The target is a glycosyltransferase family 2 protein from Clostridia, or possibly one domain of it: MEYVISIIIPVYNAASCILKAFKSLEAQTIGFENLKIIAVDDCSIDNSYEIIQKYAELYNNVVVMQTKENTKSASAPRNLALSKVDTKYIMFLDSDDYYEPDACKQLYEAIEKNDVDIVTGYYREISSDDFSIINERAPSCQLSDKRKEYHFPQDYGIMHEVRQIFWCKIYKT

The starting antibody Fv, with each chain numbered sequentially, is: VH: QVQLQESGPGLVAPSQSLSITCTVSGFSLKSAYINWVRQPPGKGLEWLGMIILDIITSYNSALKSRLSISKDNSKSQVFLKMNSLHTDDTARYYCAREEALGLEYWGQGTTVTVSS VL: DIVLTQSPASLSASVGETVTITCRASGNVERLVAWYQQKQGKSPQLLVYYASYLADGVPSRFSGSGSGTQYSLKINSLQPDDFGSYYCQHFDFLLWTFGGGTKLEIK

Co-folded model of the target and the binder:
Amino acid sequence: MEYVISIIIPVYNAASCILKAFKSLEAQTIGFENLKIIAVDDCSIDNSYEIIQKYAELYNNVVVMQTKENTKSASAPRNLALSKVDTKYIMFLDSDDYYEPDACKQLYEAIEKNDVDIVTGYYREISSDDFSIINERAPSCQLSDKRKEYHFPQDYGIMHEVRQIFWCKIYKT
Amino acid sequence: QVQLQESGPGLVAPSQSLSITCTVSGFSLKSAYINWVRQPPGKGLEWLGMIILDIITSYNSALKSRLSISKDNSKSQVFLKMNSLHTDDTARYYCAREEALGLEYWGQGTTVTVSS
Amino acid sequence: DIVLTQSPASLSASVGETVTITCRASGNVERLVAWYQQKQGKSPQLLVYYASYLADGVPSRFSGSGSGTQYSLKINSLQPDDFGSYYCQHFDFLLWTFGGGTKLEIK
Repeated sequence: MEYVISIIIPVYNAASCILKAFKSLEAQTIGFENLKIIAVDDCSIDNSYEIIQKYAELYNNVVVMQTKENTKSASAPRNLALSKVDTKYIMFLDSDDYYEPDACKQLYEAIEKNDVDIVTGYYREISSDDFSIINERAPSCQLSDKRKEYHFPQDYGIMHEVRQIFWCKIYKT
Repeated sequence: QVQLQESGPGLVAPSQSLSITCTVSGFSLKSAYINWVRQPPGKGLEWLGMIILDIITSYNSALKSRLSISKDNSKSQVFLKMNSLHTDDTARYYCAREEALGLEYWGQGTTVTVSS
Repeated sequence: DIVLTQSPASLSASVGETVTITCRASGNVERLVAWYQQKQGKSPQLLVYYASYLADGVPSRFSGSGSGTQYSLKINSLQPDDFGSYYCQHFDFLLWTFGGGTKLEIK
């Protein structure tokens, strides 16, 4: 079994949106079979856990875990997921977000091409009222003292895009 | 070979119910996202509803009081029911499998005529 | 609910010409737009998904573009086999909607 990226998805009360996140992973141009998906339920009170369990029964690249109790800490489900990572790279996906089809492939190719530990995408937030841009944060290329980072240029891929998973990062483990 | 095939009654009287079966092969129905779409004669496509993972159904808001979608994974069949038929429910009815954020695979459709 | 308005409703063009069909959404659809071709008497066929990605086996003379509320399908170098109807479609998690269609006649 040879996965390229582990996708970590913390899940809490996400029954209405988690399938959209999963569908976006199925549509990835890097190939769904190349992703290891680790979904961690943080003791949801809705149908979230049942949904992700049924999803995992269909695909052998999907691992489901559950915290013992809801700790109200985003780090607890992420730390639990990290115990199952065996890939060179990881990415985080919030259960109410989704990736554009090229997201994993573009970030993977960038981190492989550049000698860096992190690659960051950009994001744009769109007003639901008038479809104007509320927030826009474009990545830049920079290096840190402890970790090398690559950020896409500000205007790369930003032209005329609806808000996507702009704050998408890939990490070398 | 992904295949979907619709099977329906052909002719149905107004006020009665419609039942159509979509039989699938070449893939596991359990993991599939199945949609129903209809097309009245000479008109465009109209989405009716979908079923995912045995536990999620969604319907066209204008029709949802009359629609029911269910499936039987062991028979590889998806079912569409529509109650209280009108003559303007006359259409070709399709089932389609969603893939890559679109309806990639379609059945050939079955024509249903609603008339006395 | 999102409403999709296609234009033109019909058009005629010659083999070798380039045509563009547009789809306008009543609200931001976040590039969750697909395009379908339907030849007379046949089932629809997916051409484009997520606004600009070609479905498998679709010739590169087809291309999709757009963002926000405005989307387009472009067909370069029309072939006789391109005759038929074209539909845009919006997808979200629970709701799907088709545009009214565009009939393309080849002269």

All structures and binding effects here are predictions rather than measurements, and they may be mistaken.

## Design 1: heavy Glu98Gly

Heavy Glu98Gly, in CDR-H3, is predicted to bind worse than the starting design, which remains the baseline, the best design so far. The glutamate forms a salt bridge with Lys23 on a target helix. Glycine has no side chain to pair with that charge, and the mutant cannot be placed confidently on the target. The lost charge pair is a likely cause, though glycine may also loosen the loop.

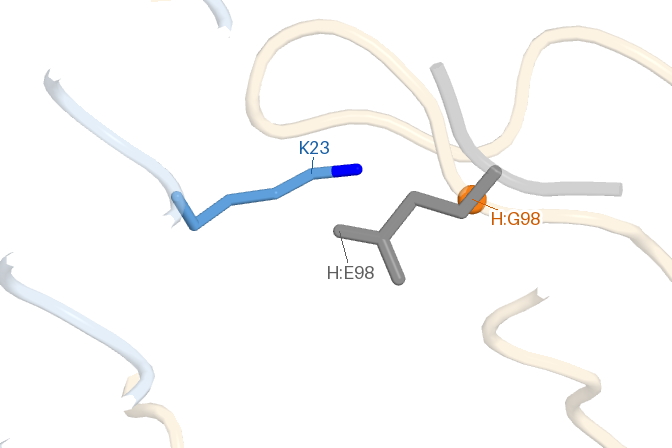
Heavy Glu98Gly beside target Lys23, with the old side chain in gray, the new residue in orange and the target in blue. The close-ups each come from a single predicted structure, whose polar contacts are dashed; only those that persist from model to model count as bonds in the text.

## Design 2: light Tyr53His

With light Tyr53His, in CDR-L2, predicted binding is reduced, and the mutation is dropped. The tyrosine rests against target Pro101 and Asp102 and hydrogen-bonds to both the backbone and side chain of Asp102. The histidine design has no reliable modelled complex to inspect, but a smaller, more polar ring may cover this patch less well.

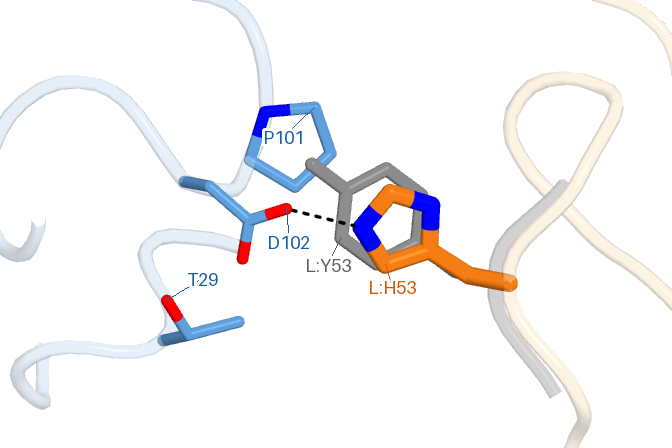
Light Tyr53His with target Thr29, Pro101 and Asp102.

## Design 3: heavy Ser31Arg

Heavy Ser31Arg, in CDR-H1, is predicted to boost binding. Serine simply lies against target Leu58, at the end of a helix. Arginine hydrogen-bonds to the Leu58 backbone and reaches the neighbouring Tyr59, while heavy Tyr33 gains packing against target Glu26. Helix ends often expose backbone carbonyls, which may explain why a long hydrogen-bond donor suits this spot. This design becomes the baseline.

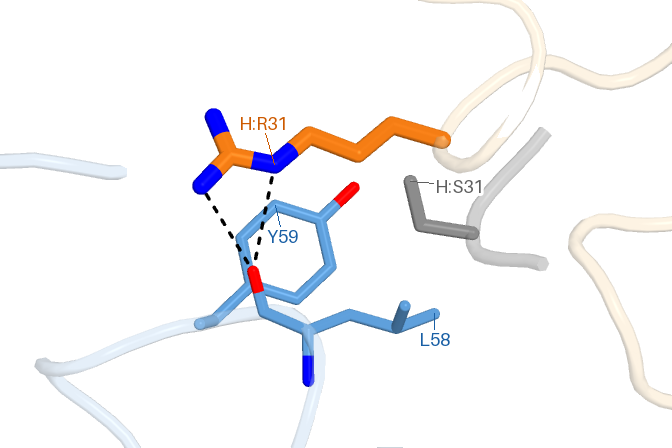
Heavy Ser31Arg with target Leu58 and Tyr59.

## Design 4: light Leu32Gly

Light Leu32Gly, in CDR-L1, leaves predicted binding essentially unchanged. The leucine only grazes target Lys20 and Tyr98, and glycine makes no consistent contact. Since the whole side chain can go at no clear cost, those glancing contacts probably contribute little in this baseline. With nothing gained, leucine stays.

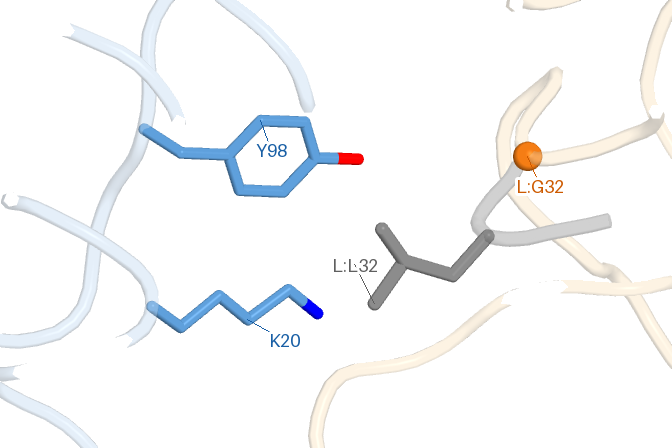
Light Leu32Gly with target Lys20 and Tyr98.

## Design 5: heavy Tyr33Arg

Predicted affinity is far lower with heavy Tyr33Arg, in CDR-H1, so the baseline keeps its tyrosine. That residue lies against target Lys23 and Glu26 and hydrogen-bonds to Glu26. Arginine might look like a natural partner for the glutamate, but no dependable binding arrangement emerges. Plausibly, it gives up the ring's packing while putting a positive charge too near Lys23. A charge has to suit all its neighbours.

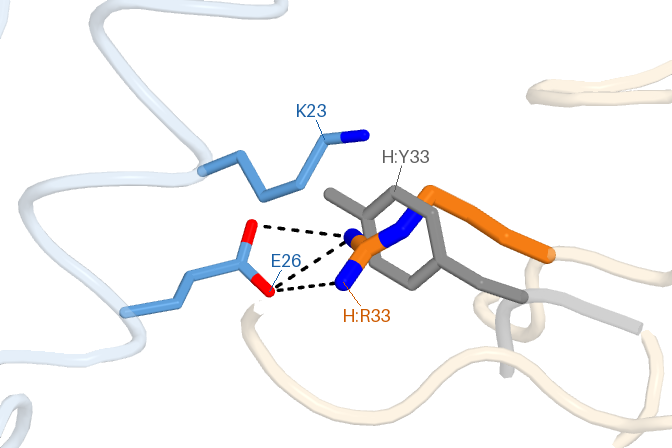
Heavy Tyr33Arg with target Lys23 and Glu26.

## Design 6: heavy Leu53Phe

Heavy Leu53Phe, in CDR-H2, is predicted to bind about as well as the baseline and is not kept. Leucine and phenylalanine both sit against target Tyr55 and Leu58. This helical surface appears to accept either an aliphatic or an aromatic hydrophobic group, and the larger one finds no new partner.

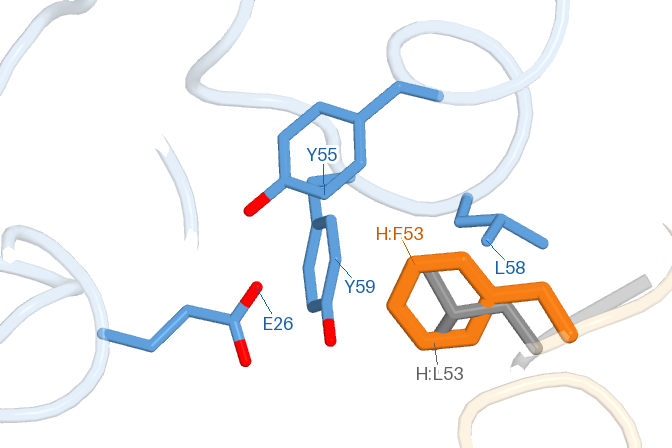
Heavy Leu53Phe with target Glu26, Tyr55, Leu58 and Tyr59.

## Design 7: light Tyr53Phe

Light Tyr53Phe, in CDR-L2, makes no appreciable difference to predicted affinity, and tyrosine is retained. Phenylalanine preserves the packing against target Pro101 and Asp102 but, lacking the hydroxyl, loses the hydrogen bond to the Asp102 backbone. Read alongside the histidine result, this suggests that the six-membered ring matters more than the hydrogen bond. Aromatic rings often stack well against proline.

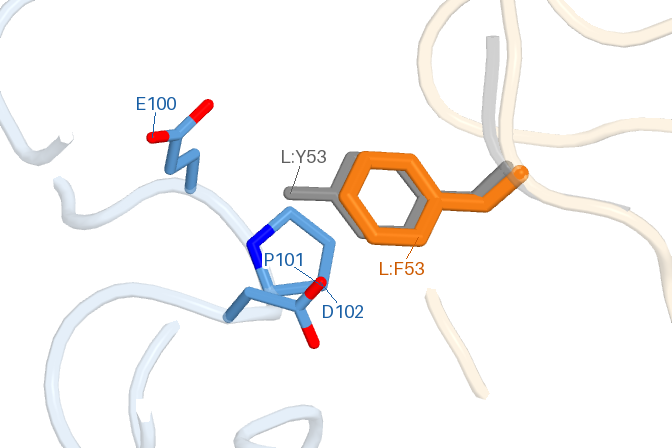
Light Tyr53Phe with target Glu100, Pro101 and Asp102.

## Design 8: light Tyr49Ile

With the framework mutation light Tyr49Ile, the modelled interface deteriorates, and the baseline stands. Tyrosine only brushes target Pro101, and isoleucine has no persistent contact. However, the binder shifts on the target: heavy Arg31 trades packing against target Tyr59 for Leu58, heavy Tyr33 loses its packing against Glu26, and heavy Leu53 loses Tyr55. Light Tyr49 may therefore help set the orientation on which the heavy-chain contacts depend.

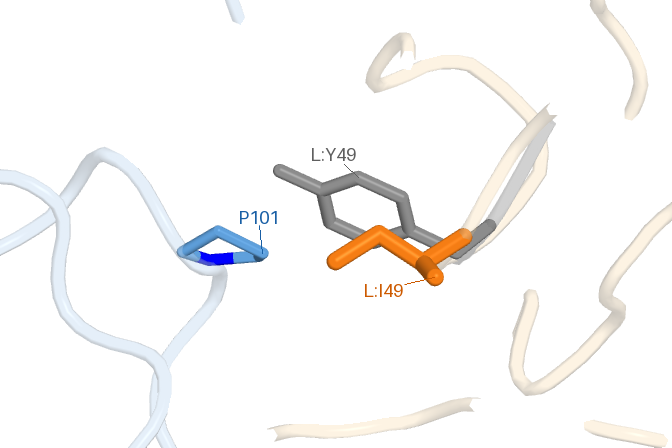
Light Tyr49Ile with target Pro101.

## Design 9: heavy Leu101Gln

Heavy Leu101Gln, in CDR-H3, is predicted to diminish binding and is discarded. Leucine nestles against target Lys23 and Ala27, one helical turn apart, whereas glutamine only skims target Ala27 and Pro101. An alanine methyl group and the hydrocarbon stem of a lysine offer a nonpolar surface, which probably suits leucine better than a polar amide.

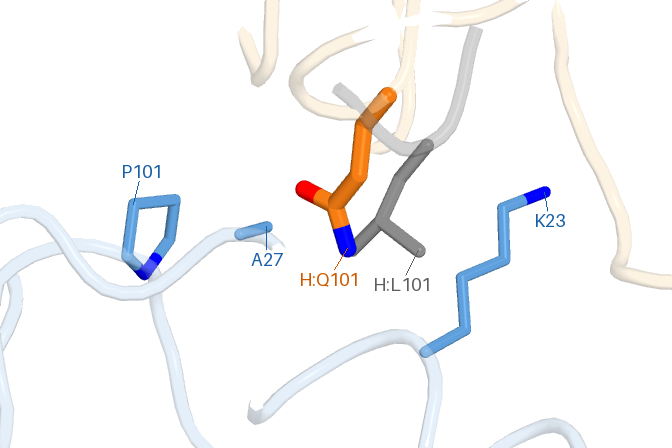
Heavy Leu101Gln with target Lys23, Ala27 and Pro101.

## Design 10: light Arg31Lys

After light Arg31Lys, in CDR-L1, predicted binding is about the same, so arginine stays. Although it forms a salt bridge with target Glu161 in the starting design, the arginine has no stable contact in the current baseline, and lysine finds none either. Elsewhere, heavy Ile55 picks up packing against target Ile51, without evident benefit.

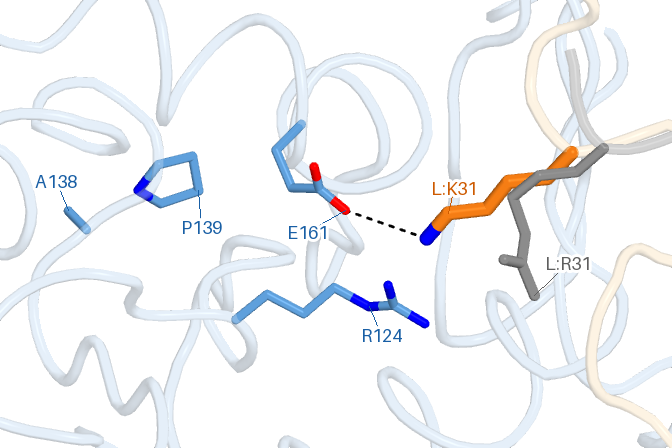
Light Arg31Lys with target Arg124, Ala138, Pro139 and Glu161.

## Design 11: light Leu94Tyr

With light Leu94Tyr, in CDR-L3, the modelled interface improves. Leucine has no regular partner on the target, but tyrosine hydrogen-bonds to the backbone of target Ser16 and Lys20, where a loop runs into a helix. The binder also repositions. Heavy Ile55 gains packing against target Ile51, heavy Leu101 meets target Pro101, and light Phe93 replaces light Tyr50 against target Tyr98. Tyrosine's reach and hydroxyl probably supply a new anchor, though the rearrangement may contribute too. The mutation joins heavy Ser31Arg in the baseline.

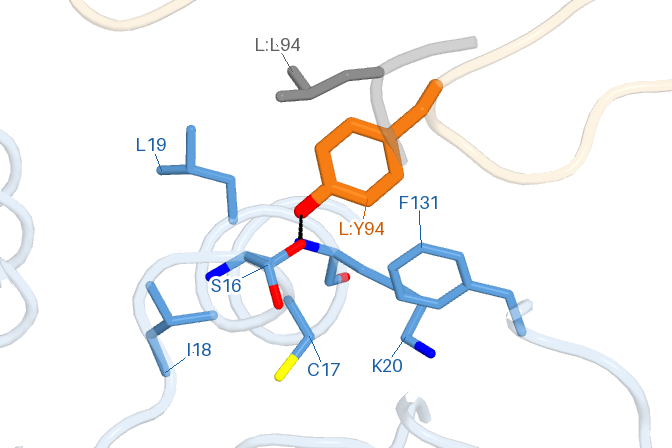
Light Leu94Tyr with target Ser16, Cys17, Ile18, Leu19, Lys20 and Phe131.

## Design 12: heavy Ile56Glu

Heavy Ile56Glu, in CDR-H2, is predicted to bind better and is carried into the baseline. Both side chains lie against target Leu19, no new salt bridge appears, and heavy Leu101 loses its contact with target Pro101. The contacts do not explain the gain. A negative charge might complement the lysines on this face of the target, but that is conjecture.

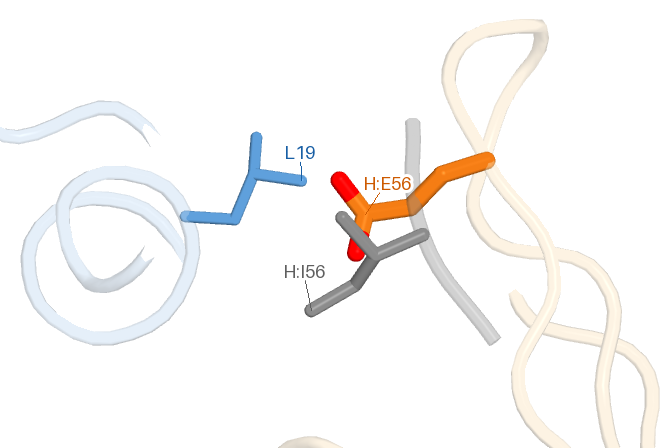
Heavy Ile56Glu with target Leu19.

## Design 13: heavy Ala100Asn

Heavy Ala100Asn, in CDR-H3, leaves predicted affinity level with the baseline and is not adopted. Alanine lightly touches target Lys23 and Ala27, and asparagine keeps only the faint contact with Ala27. Unlike its neighbour heavy Leu101, this position seems peripheral enough to accept a polar amide.

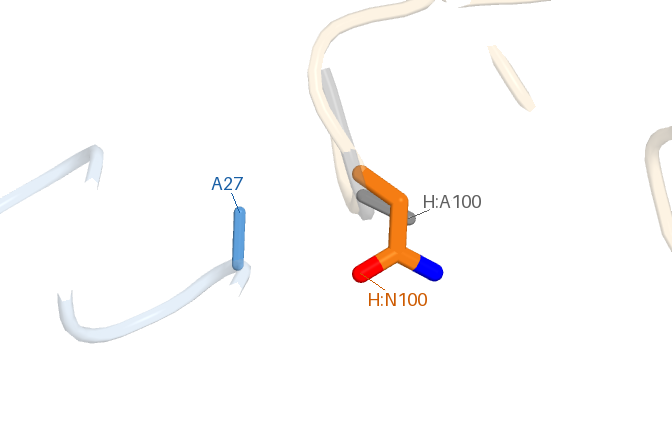
Heavy Ala100Asn with target Ala27.

## Design 14: light Arg31Asn

For light Arg31Asn, in CDR-L1, predicted binding is effectively unchanged, as is the baseline. Arginine holds no lasting contact, asparagine just reaches target Gln164, and light Tyr94 loses its hydrogen bond to the target Lys20 backbone. With both lysine and asparagine tolerated, neither length nor positive charge appears important here.

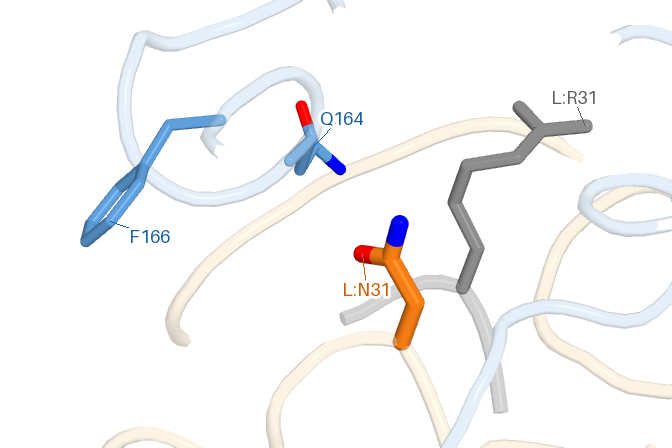
Light Arg31Asn with target Gln164 and Phe166.

## Design 15: heavy Lys30Arg

Heavy Lys30Arg, in CDR-H1, is predicted to bind neither better nor worse, so lysine remains. The binder's placement shifts, but either residue leans on target Leu58. Both have a long hydrocarbon stem ending in a positive charge, which probably makes them interchangeable for this contact.

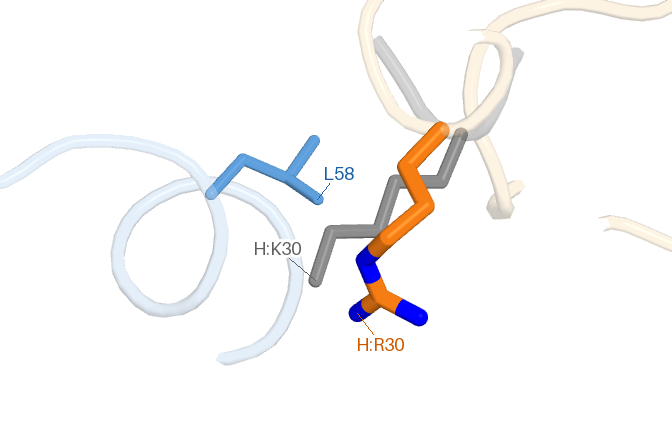
Heavy Lys30Arg with target Leu58.

## Design 16: light Phe91Asn

Light Phe91Asn, in CDR-L3, has little effect on predicted binding and is not carried forward. Phenylalanine touches target Lys23 in the starting design, but now neither it nor asparagine engages the target consistently. Light Tyr53 gains a hydrogen bond to the target Asp102 backbone, while heavy Leu101 loses target Lys23 and light Tyr94 loses its bond to the target Lys20 backbone. These indirect changes may be minor or may roughly cancel.

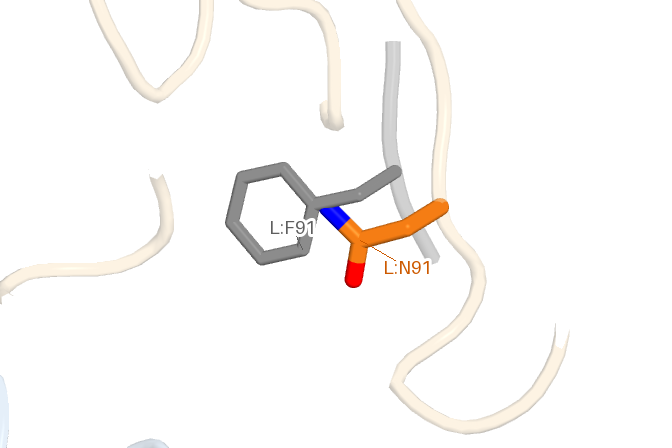
Light Phe91Asn, with no target residue near enough to be drawn.

## The final design

The best design combines heavy Ser31Arg, light Leu94Tyr and heavy Ile56Glu. It is predicted to bind far better than the starting design, and its interface is modelled with confidence.

Its sequence is: VH: QVQLQESGPGLVAPSQSLSITCTVSGFSLKRAYINWVRQPPGKGLEWLGMIILDIETSYNSALKSRLSISKDNSKSQVFLKMNSLHTDDTARYYCAREEALGLEYWGQGTTVTVSS VL: DIVLTQSPASLSASVGETVTITCRASGNVERLVAWYQQKQGKSPQLLVYYASYLADGVPSRFSGSGSGTQYSLKINSLQPDDFGSYYCQHFDFYLWTFGGGTKLEIK

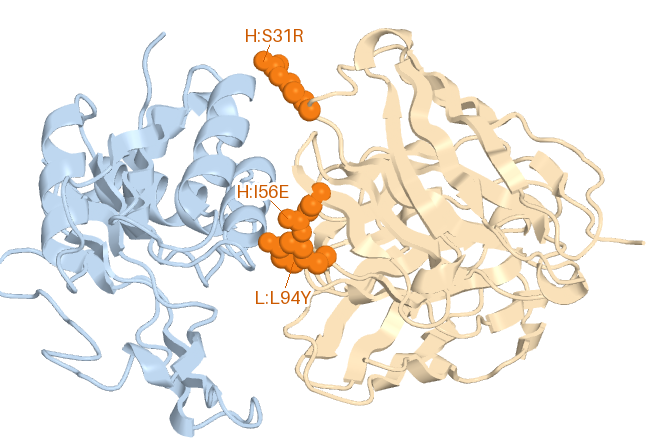
The final complex, with the target in pale blue, the binder in pale orange and the mutated side chains as orange spheres.

## What this target wants

The predictions favor a binder that meets the target helix bearing Lys23, Glu26 and Ala27 with complementary side chains: an acid at heavy 98 for Lys23, tyrosine at heavy 33 for Lys23 and Glu26, and nonpolar leucine at heavy 101 for Lys23 and Ala27.

Around this centre, they favor side chains that reach the target's backbone: arginine at heavy 31 for Leu58, and tyrosine at light 94 for the stretch from Ser16 to Lys20. Light 53 suits tyrosine or phenylalanine against target Pro101 and Asp102, and heavy 53 suits leucine or phenylalanine against target Tyr55 and Leu58. Glutamate is preferred to isoleucine at heavy 56, for reasons that remain unclear. Light 31, 32 and 91 and heavy 30 and 100 tolerate the substitutions tried, without predicted gain.

The predictions argue most strongly against arginine at heavy 33. They also disfavor glycine at heavy 98, glutamine at heavy 101, histidine at light 53, and isoleucine in place of light Tyr49, which seems to support the interface while scarcely touching the target.